A helical minibinder for the ribonuclease P protein

A phenylalanine sits on a helix of our target, the ribonuclease P protein component from Gammaproteobacteria, beside a greasy patch of strands with lysines and arginines nearby. This is the site for an 84-residue minibinder. Every structure and outcome you will meet here is a computational prediction, and none comes from an assay.

Here is the target: MSDTNFPRQVRLLTAGDFSRVFERADAKAQTSQLLILARRNDLGIARMGLVVAKKHAKRAVDRNQIKRIVRESFRHHQSELENFDCVVLSRNGAKDLDKLKLRHMVDQLWTRLGQKSNGNRSRSKQRKA

And here is the starting binder: MKEVFEEAMEMLRSFERYEDLGKPVFTEEDYEKVKRFFEVFEEHVRERAKEEGLSPEEVEDILDDFLMLVYEVREYAEASEEAQ

A model of the two together, with the target as the first chain:
Amino acid sequence: MSDTNFPRQVRLLTAGDFSRVFERADAKAQTSQLLILARRNDLGIARMGLVVAKKHAKRAVDRNQIKRIVRESFRHHQSELENFDCVVLSRNGAKDLDKLKLRHMVDQLWTRLGQKSNGNRSRSKQRKA
Amino acid sequence: MKEVFEEAMEMLRSFERYEDLGKPVFTEEDYEKVKRFFEVFEEHVRERAKEEGLSPEEVEDILDDFLMLVYEVREYAEASEEAQ
């Protein structure tokens, strides 16, 4: 009951699930701390996989906390992300993450991806004049 | 520390040494090797985890470092190709 916020149906589970996203990302969003890669799926739901490497967060308690915050944020953004398989990867900056800043950052990353999922604003590449 | 965890870490270190993954240039062939090895590694870890009674969280923790390696090799191979 208490851990049904991230059920098996919305998880990337296999090597193939992750590699297909690595091999072709249809959208991505990132900071110095986290990278999110997204590839469209035909499932009509959003799915997510998390990769938090020990070289980016040495203590297991810190890795687990990052994962909990990201999963909770994903749960709140699922409807914006339907049709995306997402992989969230830690980056070098992750070891210095503040808990409150992490949640705010991840919420913004999901929002940026969600705009691309909806196909909003077909624009040409922006160029400085 | 569980026996499977130590086995998995040694497999990863051994693979990194033998495949020369410290080199500055990666190819699509390198990515295919890493990906194929991860598939074998994942299967081994999951089988051993059932035998030792590891939680899903413990299994994820073991696999994440190799998944990061798969991603990094893919990224470097793609970047090397685009430098052409």

That phenylalanine is the target's F22. The binder's third helix lays L67, M68, V70 and Y71 across it and its neighbors, and turns acidic side chains toward the target's basic ones. The second helix runs past the target's A15, S19 and E23. Each mutant is made from, and compared with, the best design so far, which I call the template.

We begin with E16N and E78D. What they do, basically, is leave predicted binding as it was. These positions, on the first and third helices, have no steady contact with the target before or after. Elsewhere, the binder's E19 gains a salt bridge to the target's K55, while hydrogen bonds to the target's backbone at K54 and E23 drop out. The template stays.

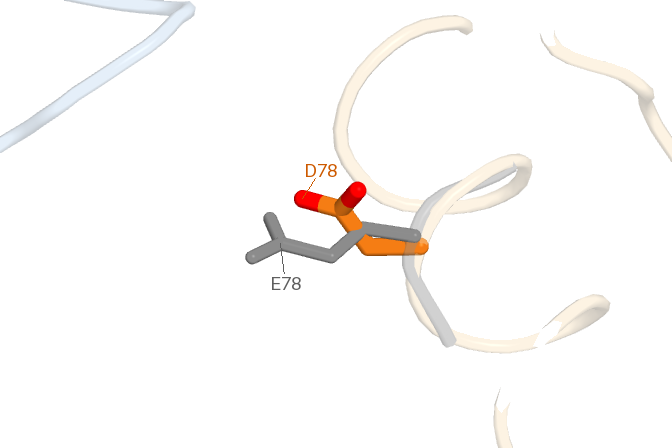
E78D, with the old side chain gray and the new one orange; target residues, blue in these close-ups, are too distant to be drawn here. Each close-up shows one of several predicted models, with close polar atoms joined by dashes; a bond that most other predictions lack is treated as absent in the text.

Next, E42P and E57Y are evaluated for their effect on binding, and the computed call is unfavorable. On the second helix, E42 rests against the target's T14 and A15 and hydrogen-bonds to the A15 backbone. Proline keeps none of this, and may also distort the helix. But third-helix position 57 loses a faint touch on the target's N64 at the same time, so we cannot assign the blame.

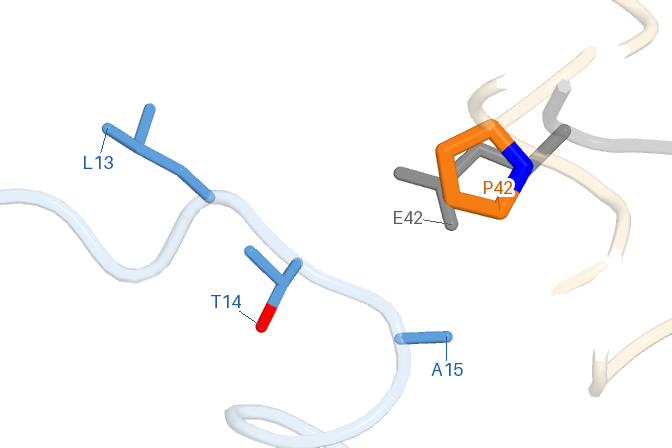
E42P beside the target's L13, T14 and A15.

The binder bearing E7R and E72R is predicted to engage the target more tightly than the template does, and becomes the new template. Position 7, on the first helix, has no steady contact either way. On the third helix, R72 gives up the glutamate's salt bridge to the target's K55, which pairs with the binder's E19 instead. The binder's L67 now reaches the target's F22, while its E60 lets go of the target's K67 and R71. The binder may be settling into a better seat, but neither arginine can be credited alone.

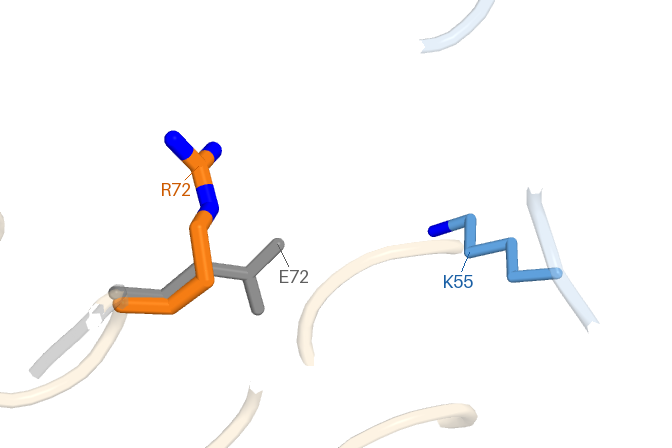
E72R with the target's K55.

With Y31D and D64Y, the modelled complex seems far more loosely bound, and no reliable placement of the binder emerges. In the template, second-helix Y31 hydrogen-bonds to the target's E23. Third-helix D64 lies against the target's V51, bonds to the V52 backbone and pairs with K67. An acid facing E23 could be repelled, and a bulky neutral ring could hardly do the work of D64.

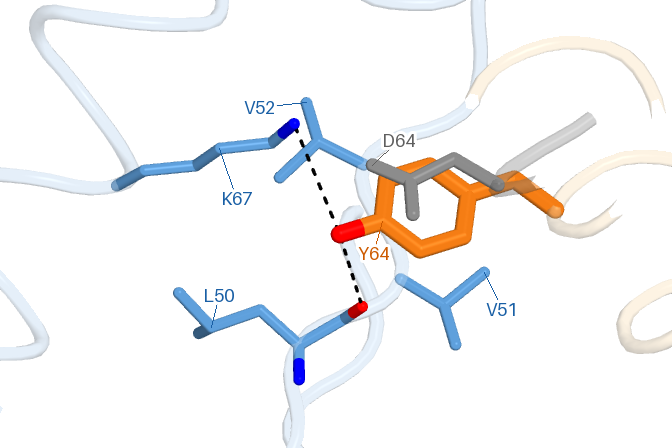
D64Y among the target's L50, V51, V52 and K67.

What D20Q and D61Y do is reduce predicted binding. On the first helix, D20 only grazes the target's K55, and glutamine loses that touch. On the third, D61 leans on the target's K54 and forms a salt bridge with R63, whereas tyrosine lies against R63 and hydrogen-bonds to N64. My inference is that these new contacts do not repay the lost charge in such a basic neighborhood.

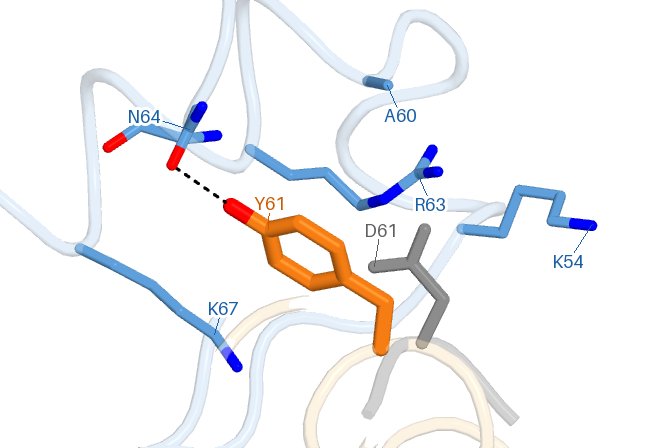
D61Y with the target's K54, R63, N64 and K67.

When K35L and Y71L are evaluated for binding, the prediction is unfavorable. Leucine at 35, on the second helix, still meets the target's S19 but cannot keep the salt bridge to E23. Leucine at 71, on the third, holds the target's F22 and L89 but falls short of its L35 and L37. That suggests the patch needs reach as well as greasiness.

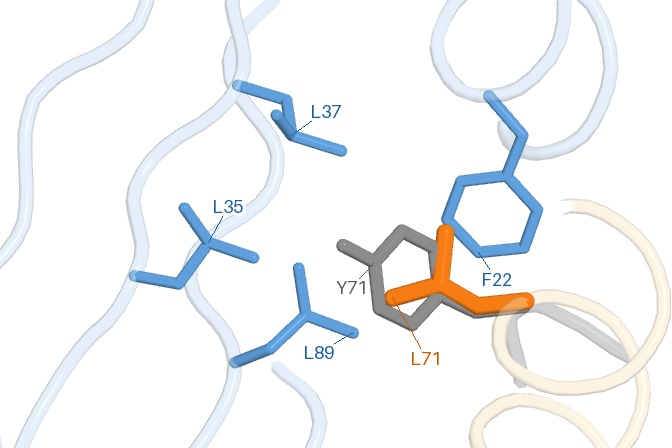
Y71L facing the target's F22, L35, L37 and L89.

The binder bearing D20Q and K35N is expected to engage the target about as tightly as the template does. Asparagine merely brushes the target's S19 and E23, so the salt bridge goes at no evident cost, as does the touch of D20 on the target's K55. This points toward D61Y and Y71L as the likelier causes of the previous two losses.

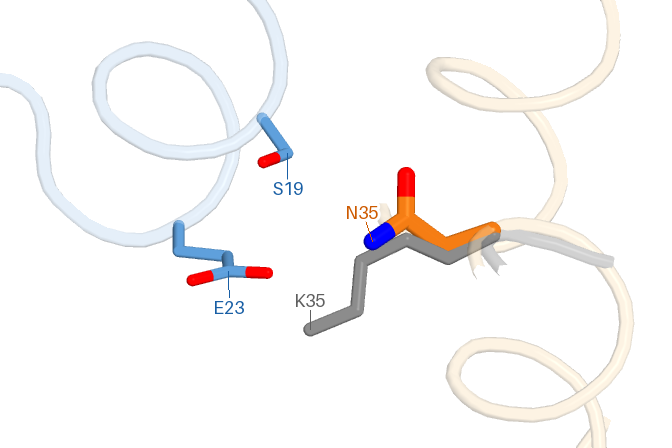
K35N near the target's S19 and E23.

With E19D and D20W, neighbors on the first helix, the predicted complex seems much more loosely bound. Neither new residue holds the target's K55, and the binder's E42 stops resting on the target's T14 and A15. Aspartate has the charge of glutamate but is one carbon shorter, so it may simply fail to reach. The tryptophan could add a cost of its own.

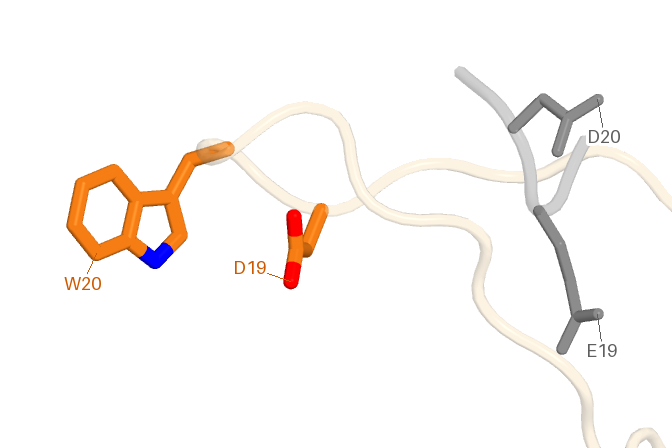
E19D and D20W, with the old binder laid onto the new pose and no target residue near enough to draw.

Now pair E19D with K35S. What this does, basically, is cut predicted binding sharply. The bridge to the target's K55 is gone again. Serine only skims the target's S19 and leaves E23, and the binder's Y31 moves its hydrogen bond from E23 to the S19 backbone. Since asparagine is tolerated at 35, the shared E19D is the stronger suspect.

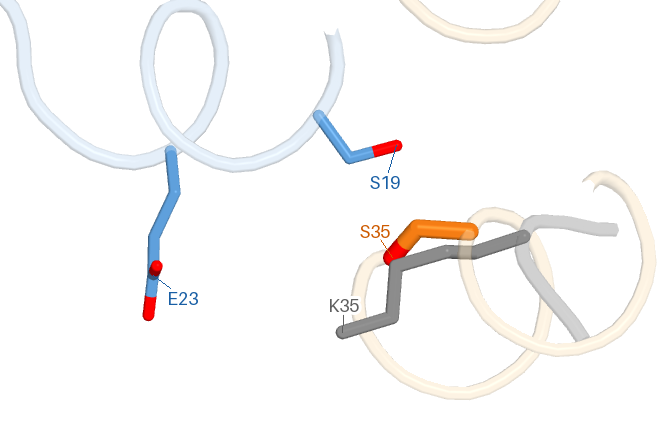
K35S with the target's S19 and E23.

D20Y and R74Y are evaluated together, and the call on predicted binding is neutral. Y20 finds no lasting partner. On the third helix, Y74 preserves the arginine's contact with the target's E23, including the backbone hydrogen bond, and adds contact with F22. Tyrosine seems an adequate stand-in here, but the template is unchanged.

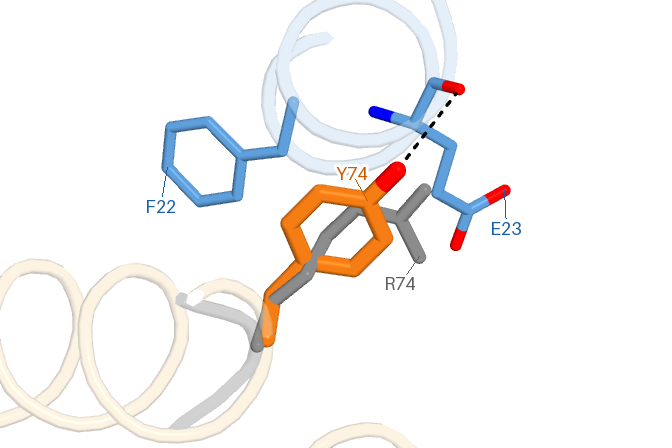
R74Y beside the target's F22 and E23.

The binder bearing E42I and Y71K is predicted to engage the target far less tightly than the template does. There is no trustworthy docked arrangement, so we reason from the old contacts. Lysine would put a charge where the ring covers the target's F22, L35, L37 and L89, and burying a charge is costly. Isoleucine at 42 cannot make the glutamate's hydrogen bond, and may contribute.

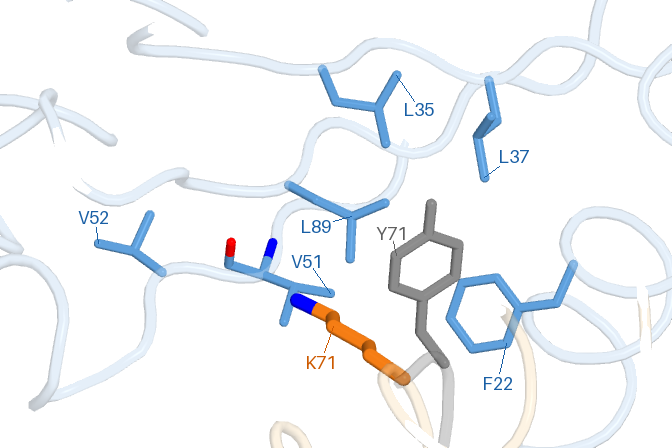
Y71K, with the mutant laid onto the earlier design's pose, among the target's F22, L35, L37, V51, V52 and L89.

With E19L and E39Q, the modelled complex seems more loosely bound. Position 39, on the second helix, just grazes the target's A15 as either residue. Leucine at 19, however, has no charge to offer the target's K55, and that missing salt bridge is the simplest explanation.

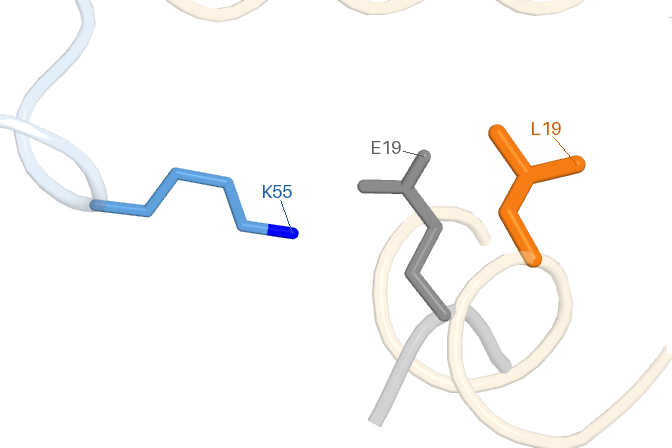
E19L with the target's K55.

What R46Y and L67A do is leave computed binding about where it was. Second-helix position 46 has no steady contact in either template or mutant. Alanine at 67, on the third helix, keeps the target's V51 but loses F18 and F22. You might expect a penalty for shedding that hydrophobic contact, and the contacts do not explain why none appears.

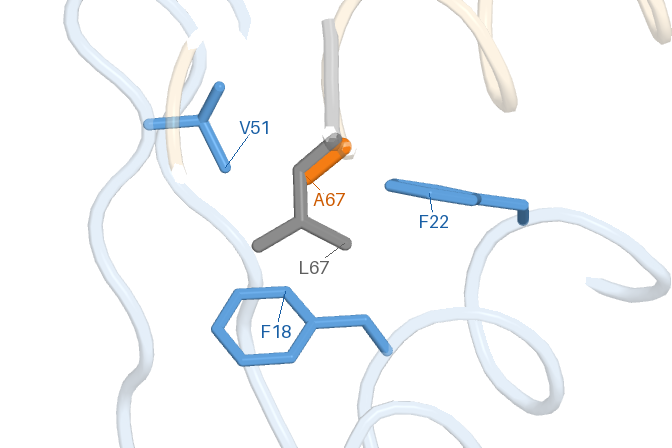
L67A facing the target's F18, F22 and V51.

For E42A and D65E, the predicted effect on binding is judged neutral. Alanine drops the contacts with the target's T14 and A15, so these look dispensable, although the binder's E39 now settles against A15. On the third helix, the longer acid at 65 still lies along the target's K54 and hydrogen-bonds to its backbone.

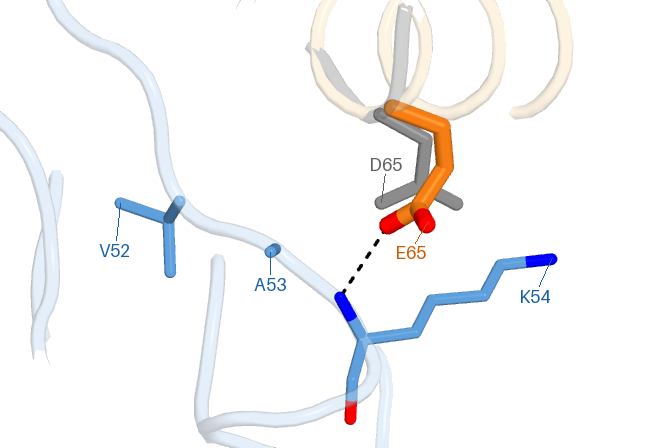
D65E alongside the target's V52, A53 and K54.

The binder bearing E19W and E42L is expected to hold the target less tightly than the template does. Leucine stays against the target's T14 and A15, without the hydrogen bond, while tryptophan loses the bridge to K55 and finds nothing in exchange. Since alanine manages without that hydrogen bond, I again suspect position 19.

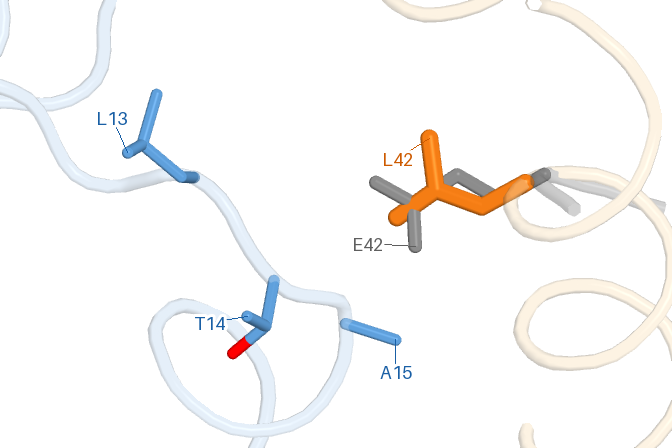
E42L next to the target's L13, T14 and A15.

With F38M and R74F, the complex seems far more loosely bound in the prediction, and the binder cannot be placed with confidence. In the template, second-helix F38 sits against the target's A15, and a flexible methionine may support that contact poorly. Phenylalanine at 74 lacks the polar groups that let arginine or tyrosine bond to the target's E23 backbone. Either substitution, or both, could be responsible.

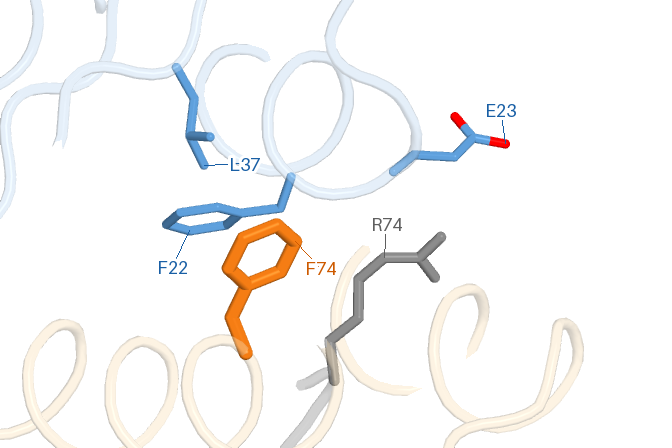
R74F with the target's F22, E23 and L37.

What E42A and Y71F do, basically, is keep predicted binding level. Alanine again leaves the target's T14 and A15. Phenylalanine covers the target's F22, L35, L37 and L89 just as tyrosine does. Set beside leucine and lysine, this suggests that the ring matters at 71 and the hydroxyl is optional.

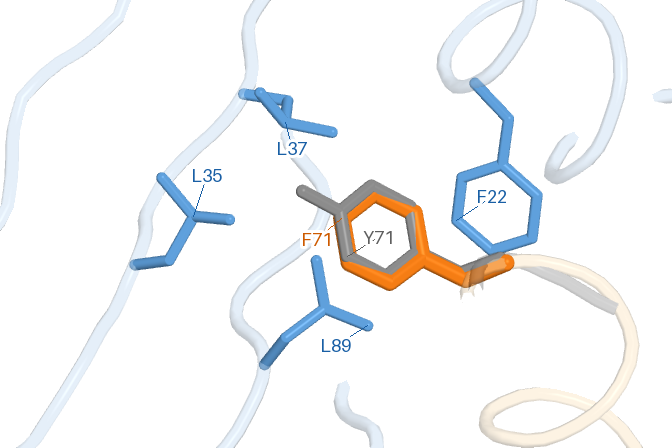
Y71F against the target's F22, L35, L37 and L89.

E42S and S80Y are evaluated for their effect on binding, and the computed call is favorable, so both are carried forward. Serine keeps only a light touch on the target's A15, and position 80, late in the third helix, has no steady contact before or after. The binder's E60 regains its bridges to the target's K67 and R71, but these also return in mutants that fare worse. The contacts leave this gain unexplained.

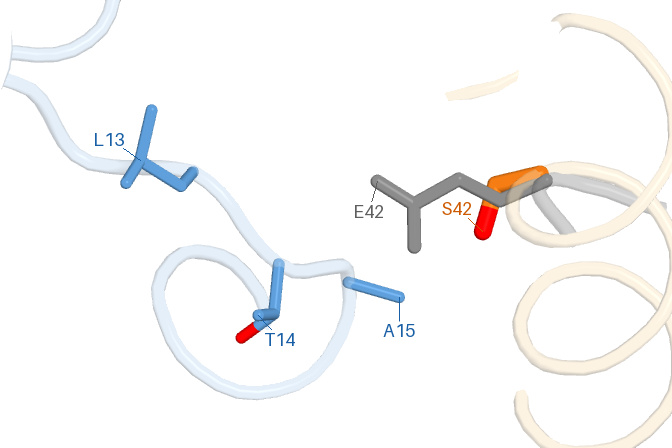
E42S beside the target's L13, T14 and A15.

That mutant is the best design overall. It carries E7R, E42S, E72R and S80Y, has a confidently modelled interface, and is predicted to bind far better than the starting binder.

Here is its sequence: MKEVFERAMEMLRSFERYEDLGKPVFTEEDYEKVKRFFEVFSEHVRERAKEEGLSPEEVEDILDDFLMLVYRVREYAEAYEEAQ

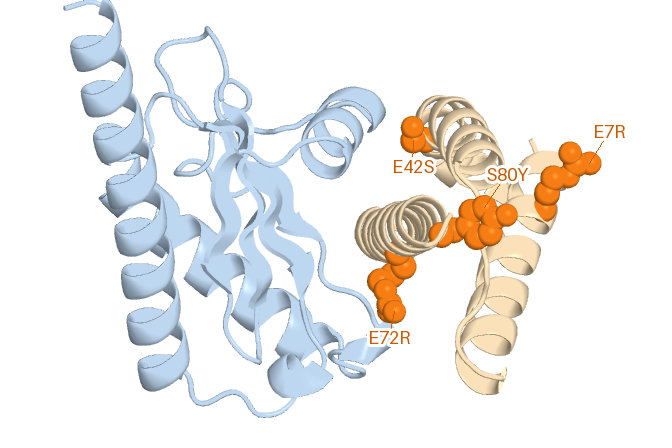
The whole final complex, with the target pale blue, the binder pale orange and the side chains that differ from the start as orange spheres.

So what does this target want? The predictions favor an aromatic ring at binder position 71, spanning the target's F22 and the strand leucines. The binder's M68 and V70 extend that hydrophobic face but are untested, and L67 tolerates alanine. For the basic side of the site, they favor acids: a full-length glutamate at 19 for the target's K55, and aspartates at 61 and 64 for its R63 and K67. Either acid serves at 65, against the target's K54. Along the target's helix, they favor keeping the binder's Y31 and F38, with a hydrogen-bond donor at 74, while 42 can be small.

They argue against a charge or a shorter aliphatic side chain at 71, any of the tested replacements for E19, rings in place of the acids at 61 and 64, and proline within the second helix. Every substitution here comes with a partner, so these preferences are inferences. And since none of the retained substitutions makes a firm contact itself, the predictions favor preserving the central contacts while adjusting the positions around them.